# Mutating a minibinder against a non-heme iron oxygenase ferredoxin subunit

A loop phenylalanine, surrounded by binder side chains in the starting model, was the landmark of this site on the ferredoxin subunit of a non-heme iron oxygenase.

Target sequence: MAFIEVAKLKDLEPGQAKHVKANNQEIAIFNVDGNIYATTNICLHVGGPLGEGNLEGNTITCPWHGWQYDVINGQCKTIPTFKLQTYKVKIENGKIMVDV

Starting minibinder, 88 residues: GPYAKRPVENFAKAMIENEVYSEELMENALAIFFIDGYDFLFPDPGYTIDSAFDDILKVFKENGASEEIINSLKRLRKKVKEKVEAAQ

Binder helix 1 lay against that residue, target F82, while helix 2 ran across target H45, V46, H65, W67 and I79. All structures and binding changes came from a computational model assessing predicted interfaces, and none was measured. Each step mutated the parent sequence, meaning the best design so far, and was compared with it.

## Step 1: A31->V and F33->K

The predicted binding call for A31->V with F33->K was a large loss. Binder F33 had rested on target H45 and V46, with a backbone hydrogen bond to H45, while binder A31 had no lasting contact. The variant could not be placed reliably. Charge beside a nonpolar patch may have hurt, but the mutations were not separated.

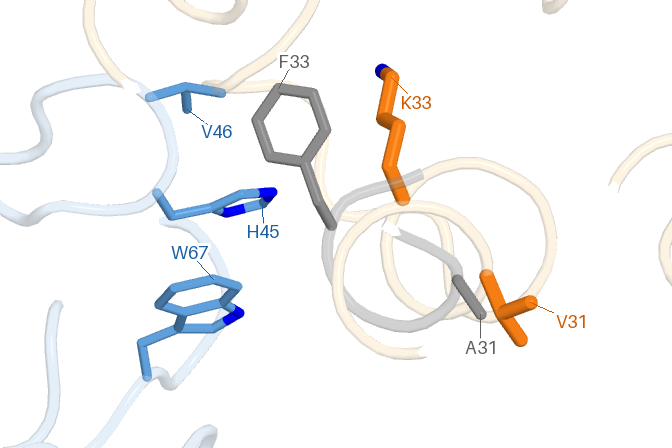
F33->K and A31->V on the parent's pose, with old side chains gray, new ones orange, and target H45, V46 and W67 blue. Each close-up shows one of several predicted models, with close polar atoms joined by dashes; only those that persist from model to model count as bonds in the text.

## Step 2: N28->F

For modelled binding, N28->F was neutral and was not kept. The asparagine had grazed target I79, and the larger ring only brushed target T78 and I79, apparently burying little extra surface.

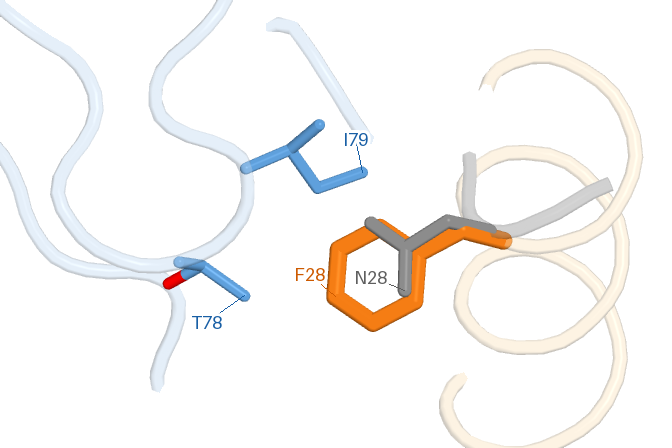
N28->F beside target T78 and I79.

## Step 3: F11->W and F40->L

After F11->W and F40->L, the complex was predicted to form far less readily. Binder F11 had nestled against target W67, I79 and F82, and binder F40 against target V46 and H65. No dependable pose emerged. Tryptophan may have crowded the first site, or leucine underfilled the second.

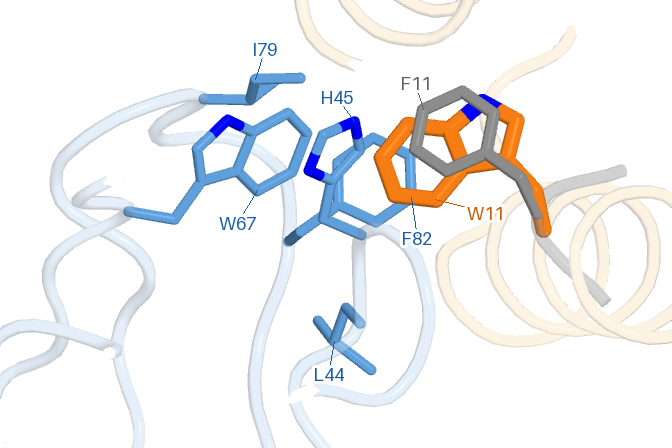
F11->W among target L44, H45, W67, I79 and F82.

## Step 4: A14->V and N28->F

With A14->V and N28->F, the binder was expected to bind more avidly. Valine kept alanine's contact with target F82 and also reached target L44, while binder F28 settled onto target I79. Elsewhere, binder F40 gained target W64 and binder A29 lost target I79. Since N28->F alone had been neutral, the extra nonpolar bulk of valine probably mattered, by itself or together with the new ring. Both mutations entered the parent sequence.

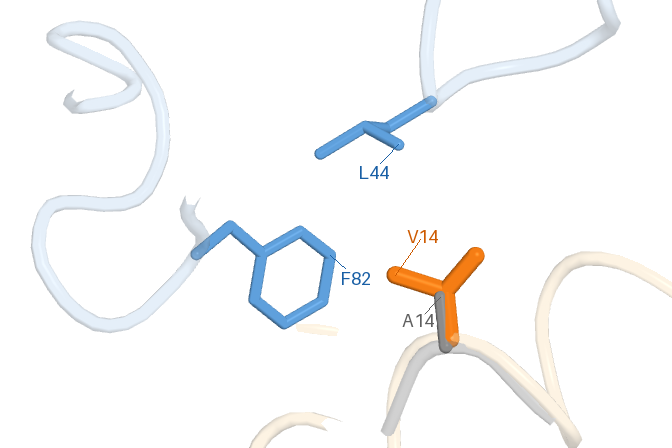
A14->V beside target L44 and F82.

## Step 5: F11->R

The computed call for F11->R was a large loss. The ring had lain against target W67 and F82, and with arginine the model found no convincing arrangement. A flexible, charged side chain probably suited these aromatic neighbours poorly.

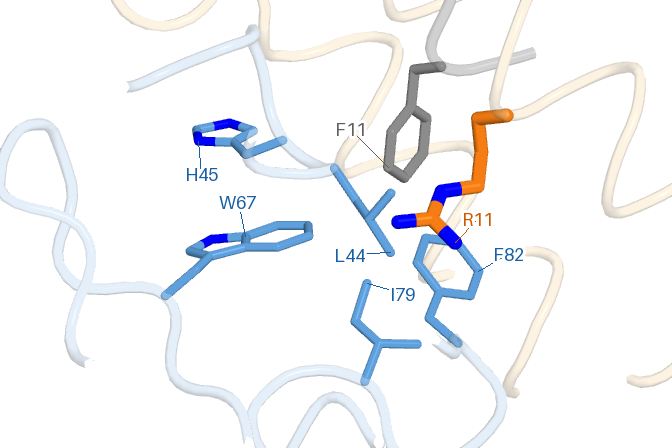
F11->R on the parent's pose, among target L44, H45, W67, I79 and F82.

## Step 6: F53->M

For predicted binding, F53->M was neutral, leaving the parent sequence unchanged. Neither side chain at this helix 3 position made lasting contact with the target.

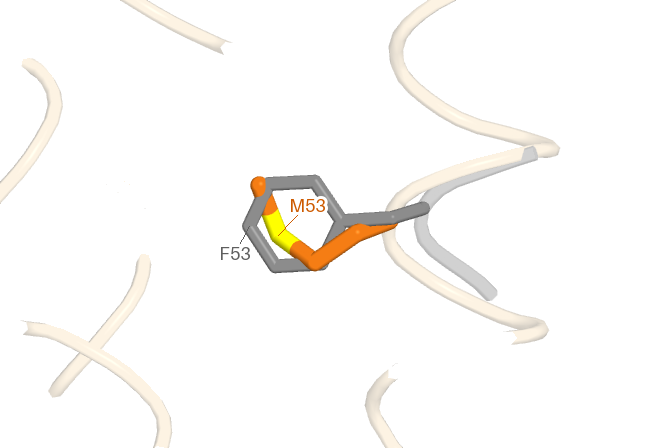
F53->M, with no target residue near enough to draw.

## Step 7: L25->E and L41->F

After L25->E and L41->F, the complex was expected to form about as readily. Glutamate loosened the contact with target T81, while phenylalanine pressed on target V46, which leucine had only skimmed. Binder A29 regained target I79, but binder F33 lost target V46 and binder F40 lost target W64 and H65. These shifts may have cancelled out, and neither mutation was kept.

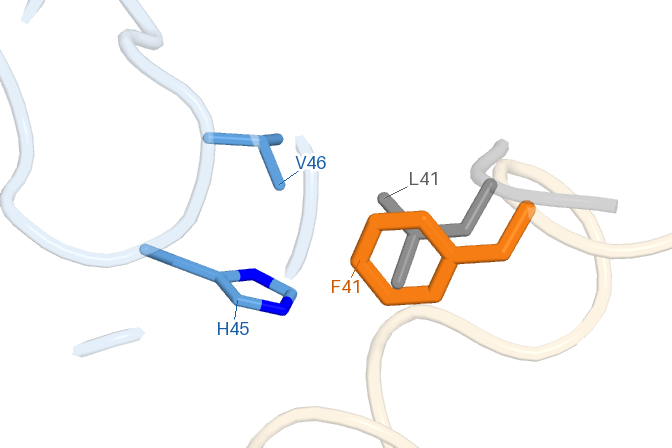
L41->F beside target H45 and V46.

## Step 8: F11->W, N18->W, F28->N and F40->M

With F11->W, N18->W, F28->N and F40->M, the binder was predicted to bind far less avidly, and its placement became uncertain. Three contacting rings were replaced, along with binder N18, which had hydrogen-bonded to the backbone of target K83. No single mutation could be blamed, although tryptophan at position 11 had now accompanied two large losses.

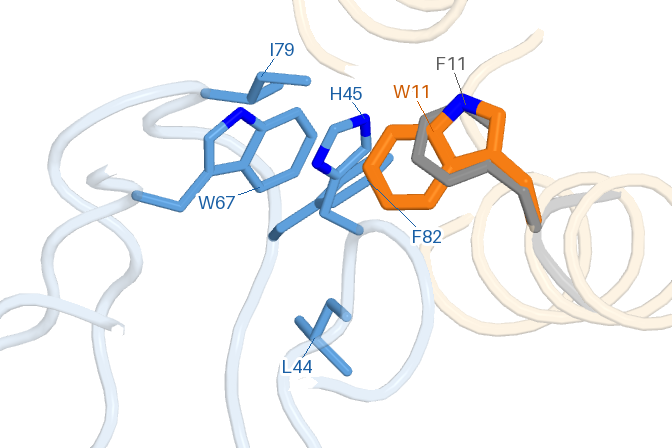
F11->W on the parent's pose, among target L44, H45, W67, I79 and F82.

## Step 9: F33->A and D44->E

The modelled call for F33->A with D44->E was a large loss, without a trustworthy pose. Alanine removed the ring that had covered target H45 and V46, whereas binder D44, in a loop, had no stable contact. The lost packing may have mattered in this particular parent sequence.

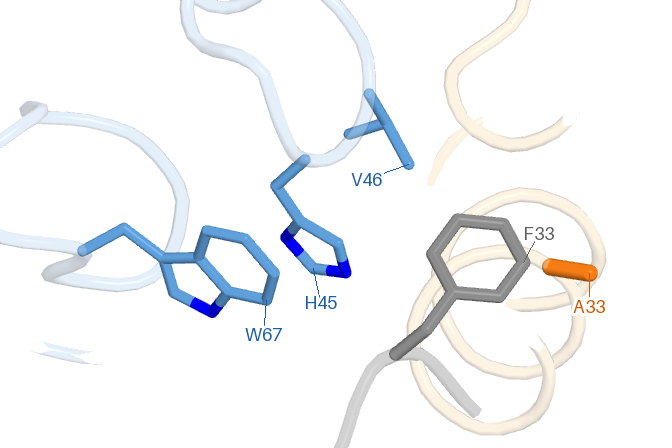
F33->A on the parent's pose, near target H45, V46 and W67.

## Step 10: F40->L and L41->E

For computed binding, F40->L with L41->E was strongly detrimental. Binder F40 had spanned target V46, W64 and H65, but leucine reached only H65. Glutamate at 41 also gave up a light touch on target V46. Uncovering this largely nonpolar patch was a plausible cause.

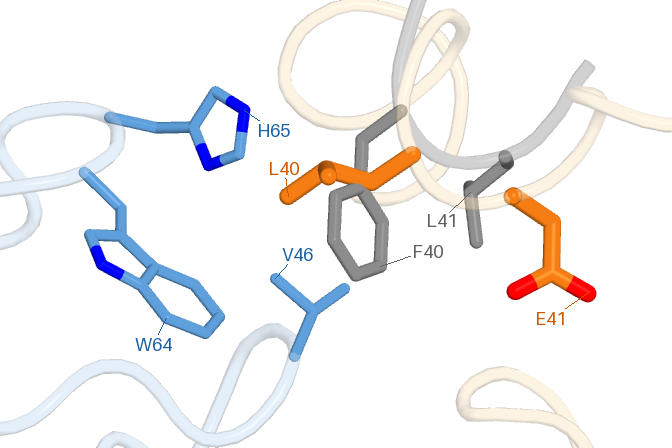
F40->L and L41->E near target V46, W64 and H65.

## Step 11: D36->Y

After D36->Y, the complex was predicted to form far less readily, and no reliable pose remained. Binder D36 had hydrogen-bonded to target W67, a strand residue. A short carboxylate is a good acceptor for tryptophan's ring NH, and bulky tyrosine probably could not reproduce that geometry.

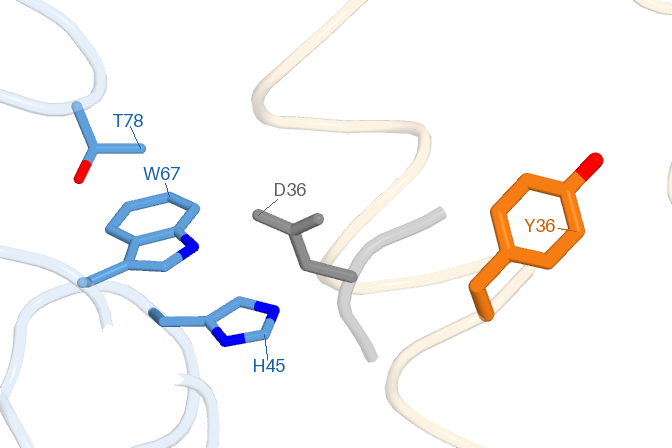
D36->Y on the parent's pose, near target H45, W67 and T78.

## Step 12: D44->E

With D44->E, the binder was expected to bind much as before, and the mutation was dropped. Neither acid engaged the target. This pointed to F33->A, alone or in combination, as the source of the loss in step 9.

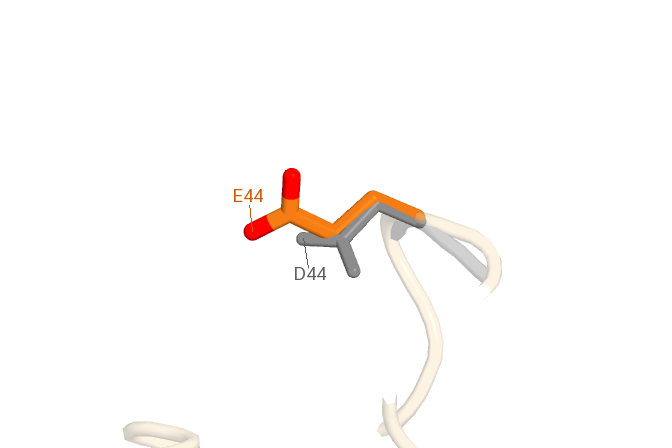
D44->E, with no target residue near enough to draw.

## Step 13: V20->F and D36->W

The predicted call for V20->F with D36->W was a large loss. Binder V20, in a loop, had leaned on target F82, and binder D36 had bonded to target W67. The variant found no clear placement. Losing the aspartate was a likely cause given step 11, though crowding at position 20 remained possible.

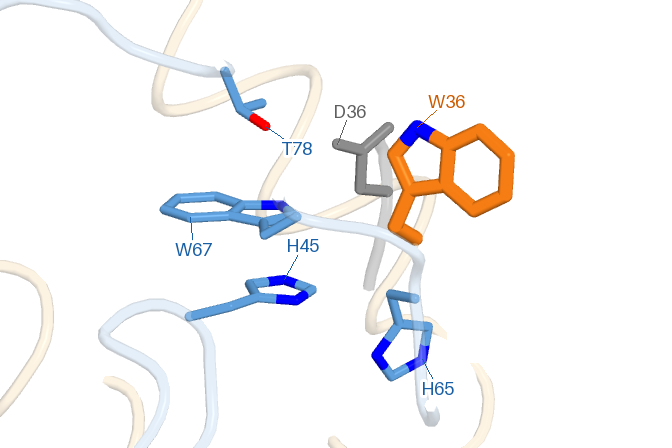
D36->W near target H45, H65, W67 and T78.

## Step 14: F28->D, F33->G, Y38->R and L41->F

For modelled binding, combining F28->D, F33->G, Y38->R and L41->F was strongly detrimental. The rings covering target I79, H45 and V46 were removed, whereas binder Y38 and L41 had offered little or no contact. Glycine may also have destabilized helix 2, but there was no credible pose to help distinguish the causes.

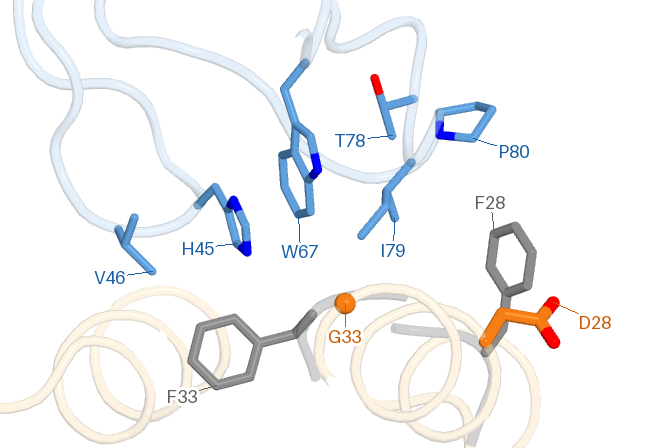
F33->G and F28->D on the parent's pose, near target H45, V46, W67, T78, I79 and P80.

## Step 15: I32->K

After I32->K, the complex was expected to form more readily. Lysine retained isoleucine's contacts with target W67 and I79 and added target T78. Its long hydrocarbon stem probably preserved the packing while extending toward the polar threonine. The mutation joined the parent sequence.

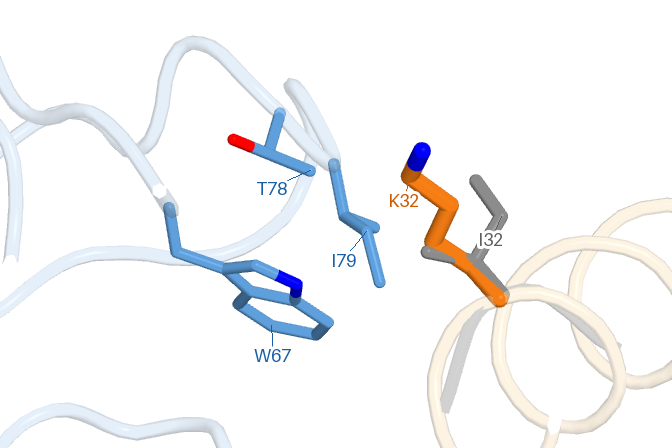
I32->K beside target W67, T78 and I79.

## Step 16: G1->S, S22->E, L25->E and F33->A

With G1->S, S22->E, L25->E and F33->A, the binder was predicted to bind more avidly, and all four were carried forward. Binder positions 1 and 22 stayed off the interface, and glutamate at 25 only grazed target T81, where leucine had packed. Binder A33 kept the backbone hydrogen bond to target H45 and now packed against target W67 instead of H45 and V46. Binder F11 gained target H45.

That repacking, or the presence of binder K32, may explain why alanine was tolerated here, unlike in step 9. The contacts did not reveal which mutation produced the gain.

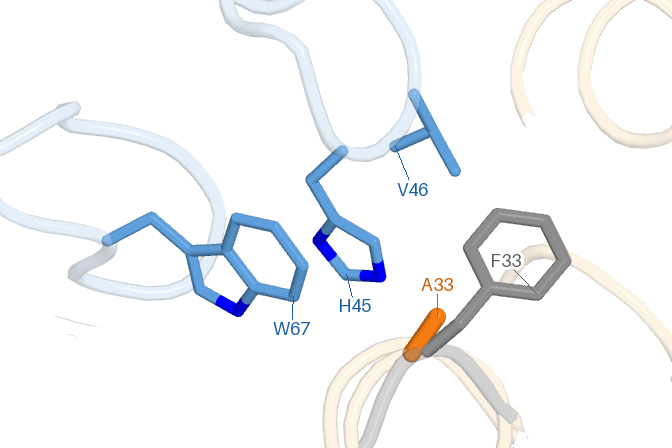
F33->A near target H45, V46 and W67.

## Step 17: F11->V, N18->A, F40->W and L41->Y

The computed call for F11->V, N18->A, F40->W and L41->Y was a large loss. Valine kept target F82 but lost H45 and W67, alanine lost target F82 and the bond to K83, and tryptophan lost target H65. Tyrosine packed against target H45 and V46 and hydrogen-bonded to the H45 backbone, but this and new packing by binder V20 and A29 apparently could not compensate.

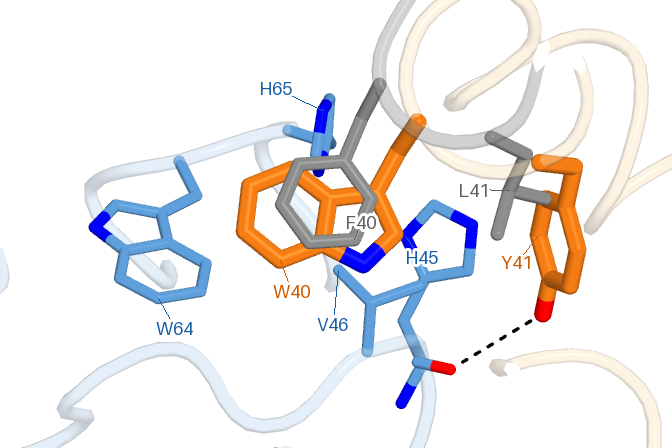
F40->W and L41->Y near target H45, V46, W64 and H65.

## Step 18: V20->I, E25->K, A29->T and F40->K

For predicted binding, the set V20->I, E25->K, A29->T and F40->K was strongly detrimental. Isoleucine added target T81, threonine added target F82, and binder D39 hydrogen-bonded to target H65, while position 25 stayed peripheral. However, binder K40 lost target V46, binder F28 lost target I79, and binder K32 lost target T78. Those losses may have outweighed the additions.

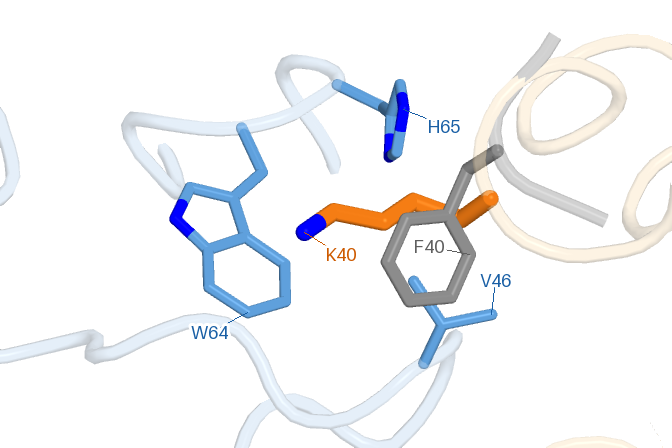
F40->K near target V46, W64 and H65.

## Step 19: M15->Y and D36->Q

After M15->Y and D36->Q, the complex was predicted to form far less readily. Tyrosine still lay on target F82, glutamine still hydrogen-bonded to target W67, and binder V20 gained target T81. The contacts did not explain this loss.

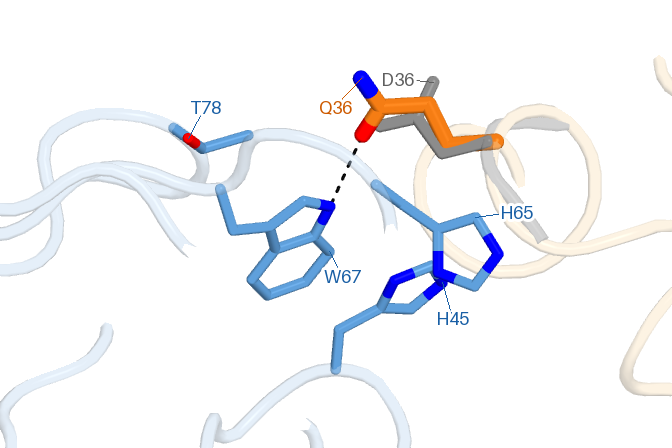
D36->Q near target H45, H65, W67 and T78.

## G1->S, A14->V, S22->E, L25->E, N28->F, I32->K and F33->A together

The design from step 16 was the best overall, with a confidently modelled interface and far better predicted binding than the start.

Final sequence: SPYAKRPVENFAKVMIENEVYEEEEMEFALAKAFIDGYDFLFPDPGYTIDSAFDDILKVFKENGASEEIINSLKRLRKKVKEKVEAAQ

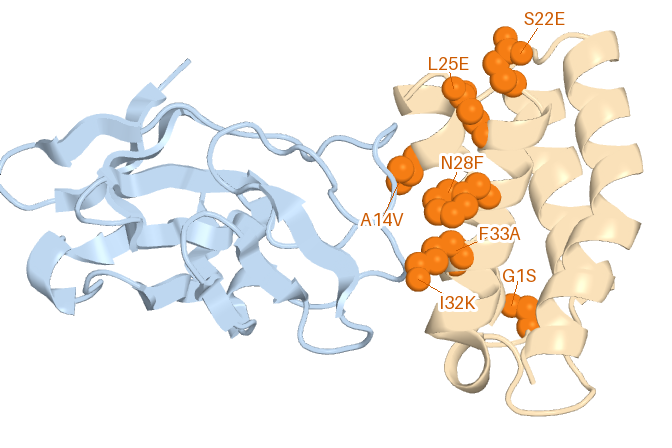
The final complex, with the target pale blue, the binder pale orange and side chains that differ from the start as orange spheres.

## What this target wants from a binder

The predictions favored a mostly nonpolar enclosure for target F82, built from binder F11, V14, M15 and V20, with binder N18 also bonding to the backbone of target K83. Phenylalanine at 11 bridged to target H45 and W67, and valine at 14 reached target L44.

Along binder helix 2, they favored F28 and A29 against target I79, a long lysine at 32 reaching target T78, aspartate at 36 bonding to target W67, and phenylalanine at 40 spanning target V46, W64 and H65. Position 33 bonded to target H45 through its backbone, and whether alanine suited it depended on the rest of the sequence.

The clearest things to avoid were arginine at 11 and tyrosine at 36, each a large predicted loss alone. Every other variant replacing binder F11, D36 or F40 also fared far worse, although those all carried several mutations.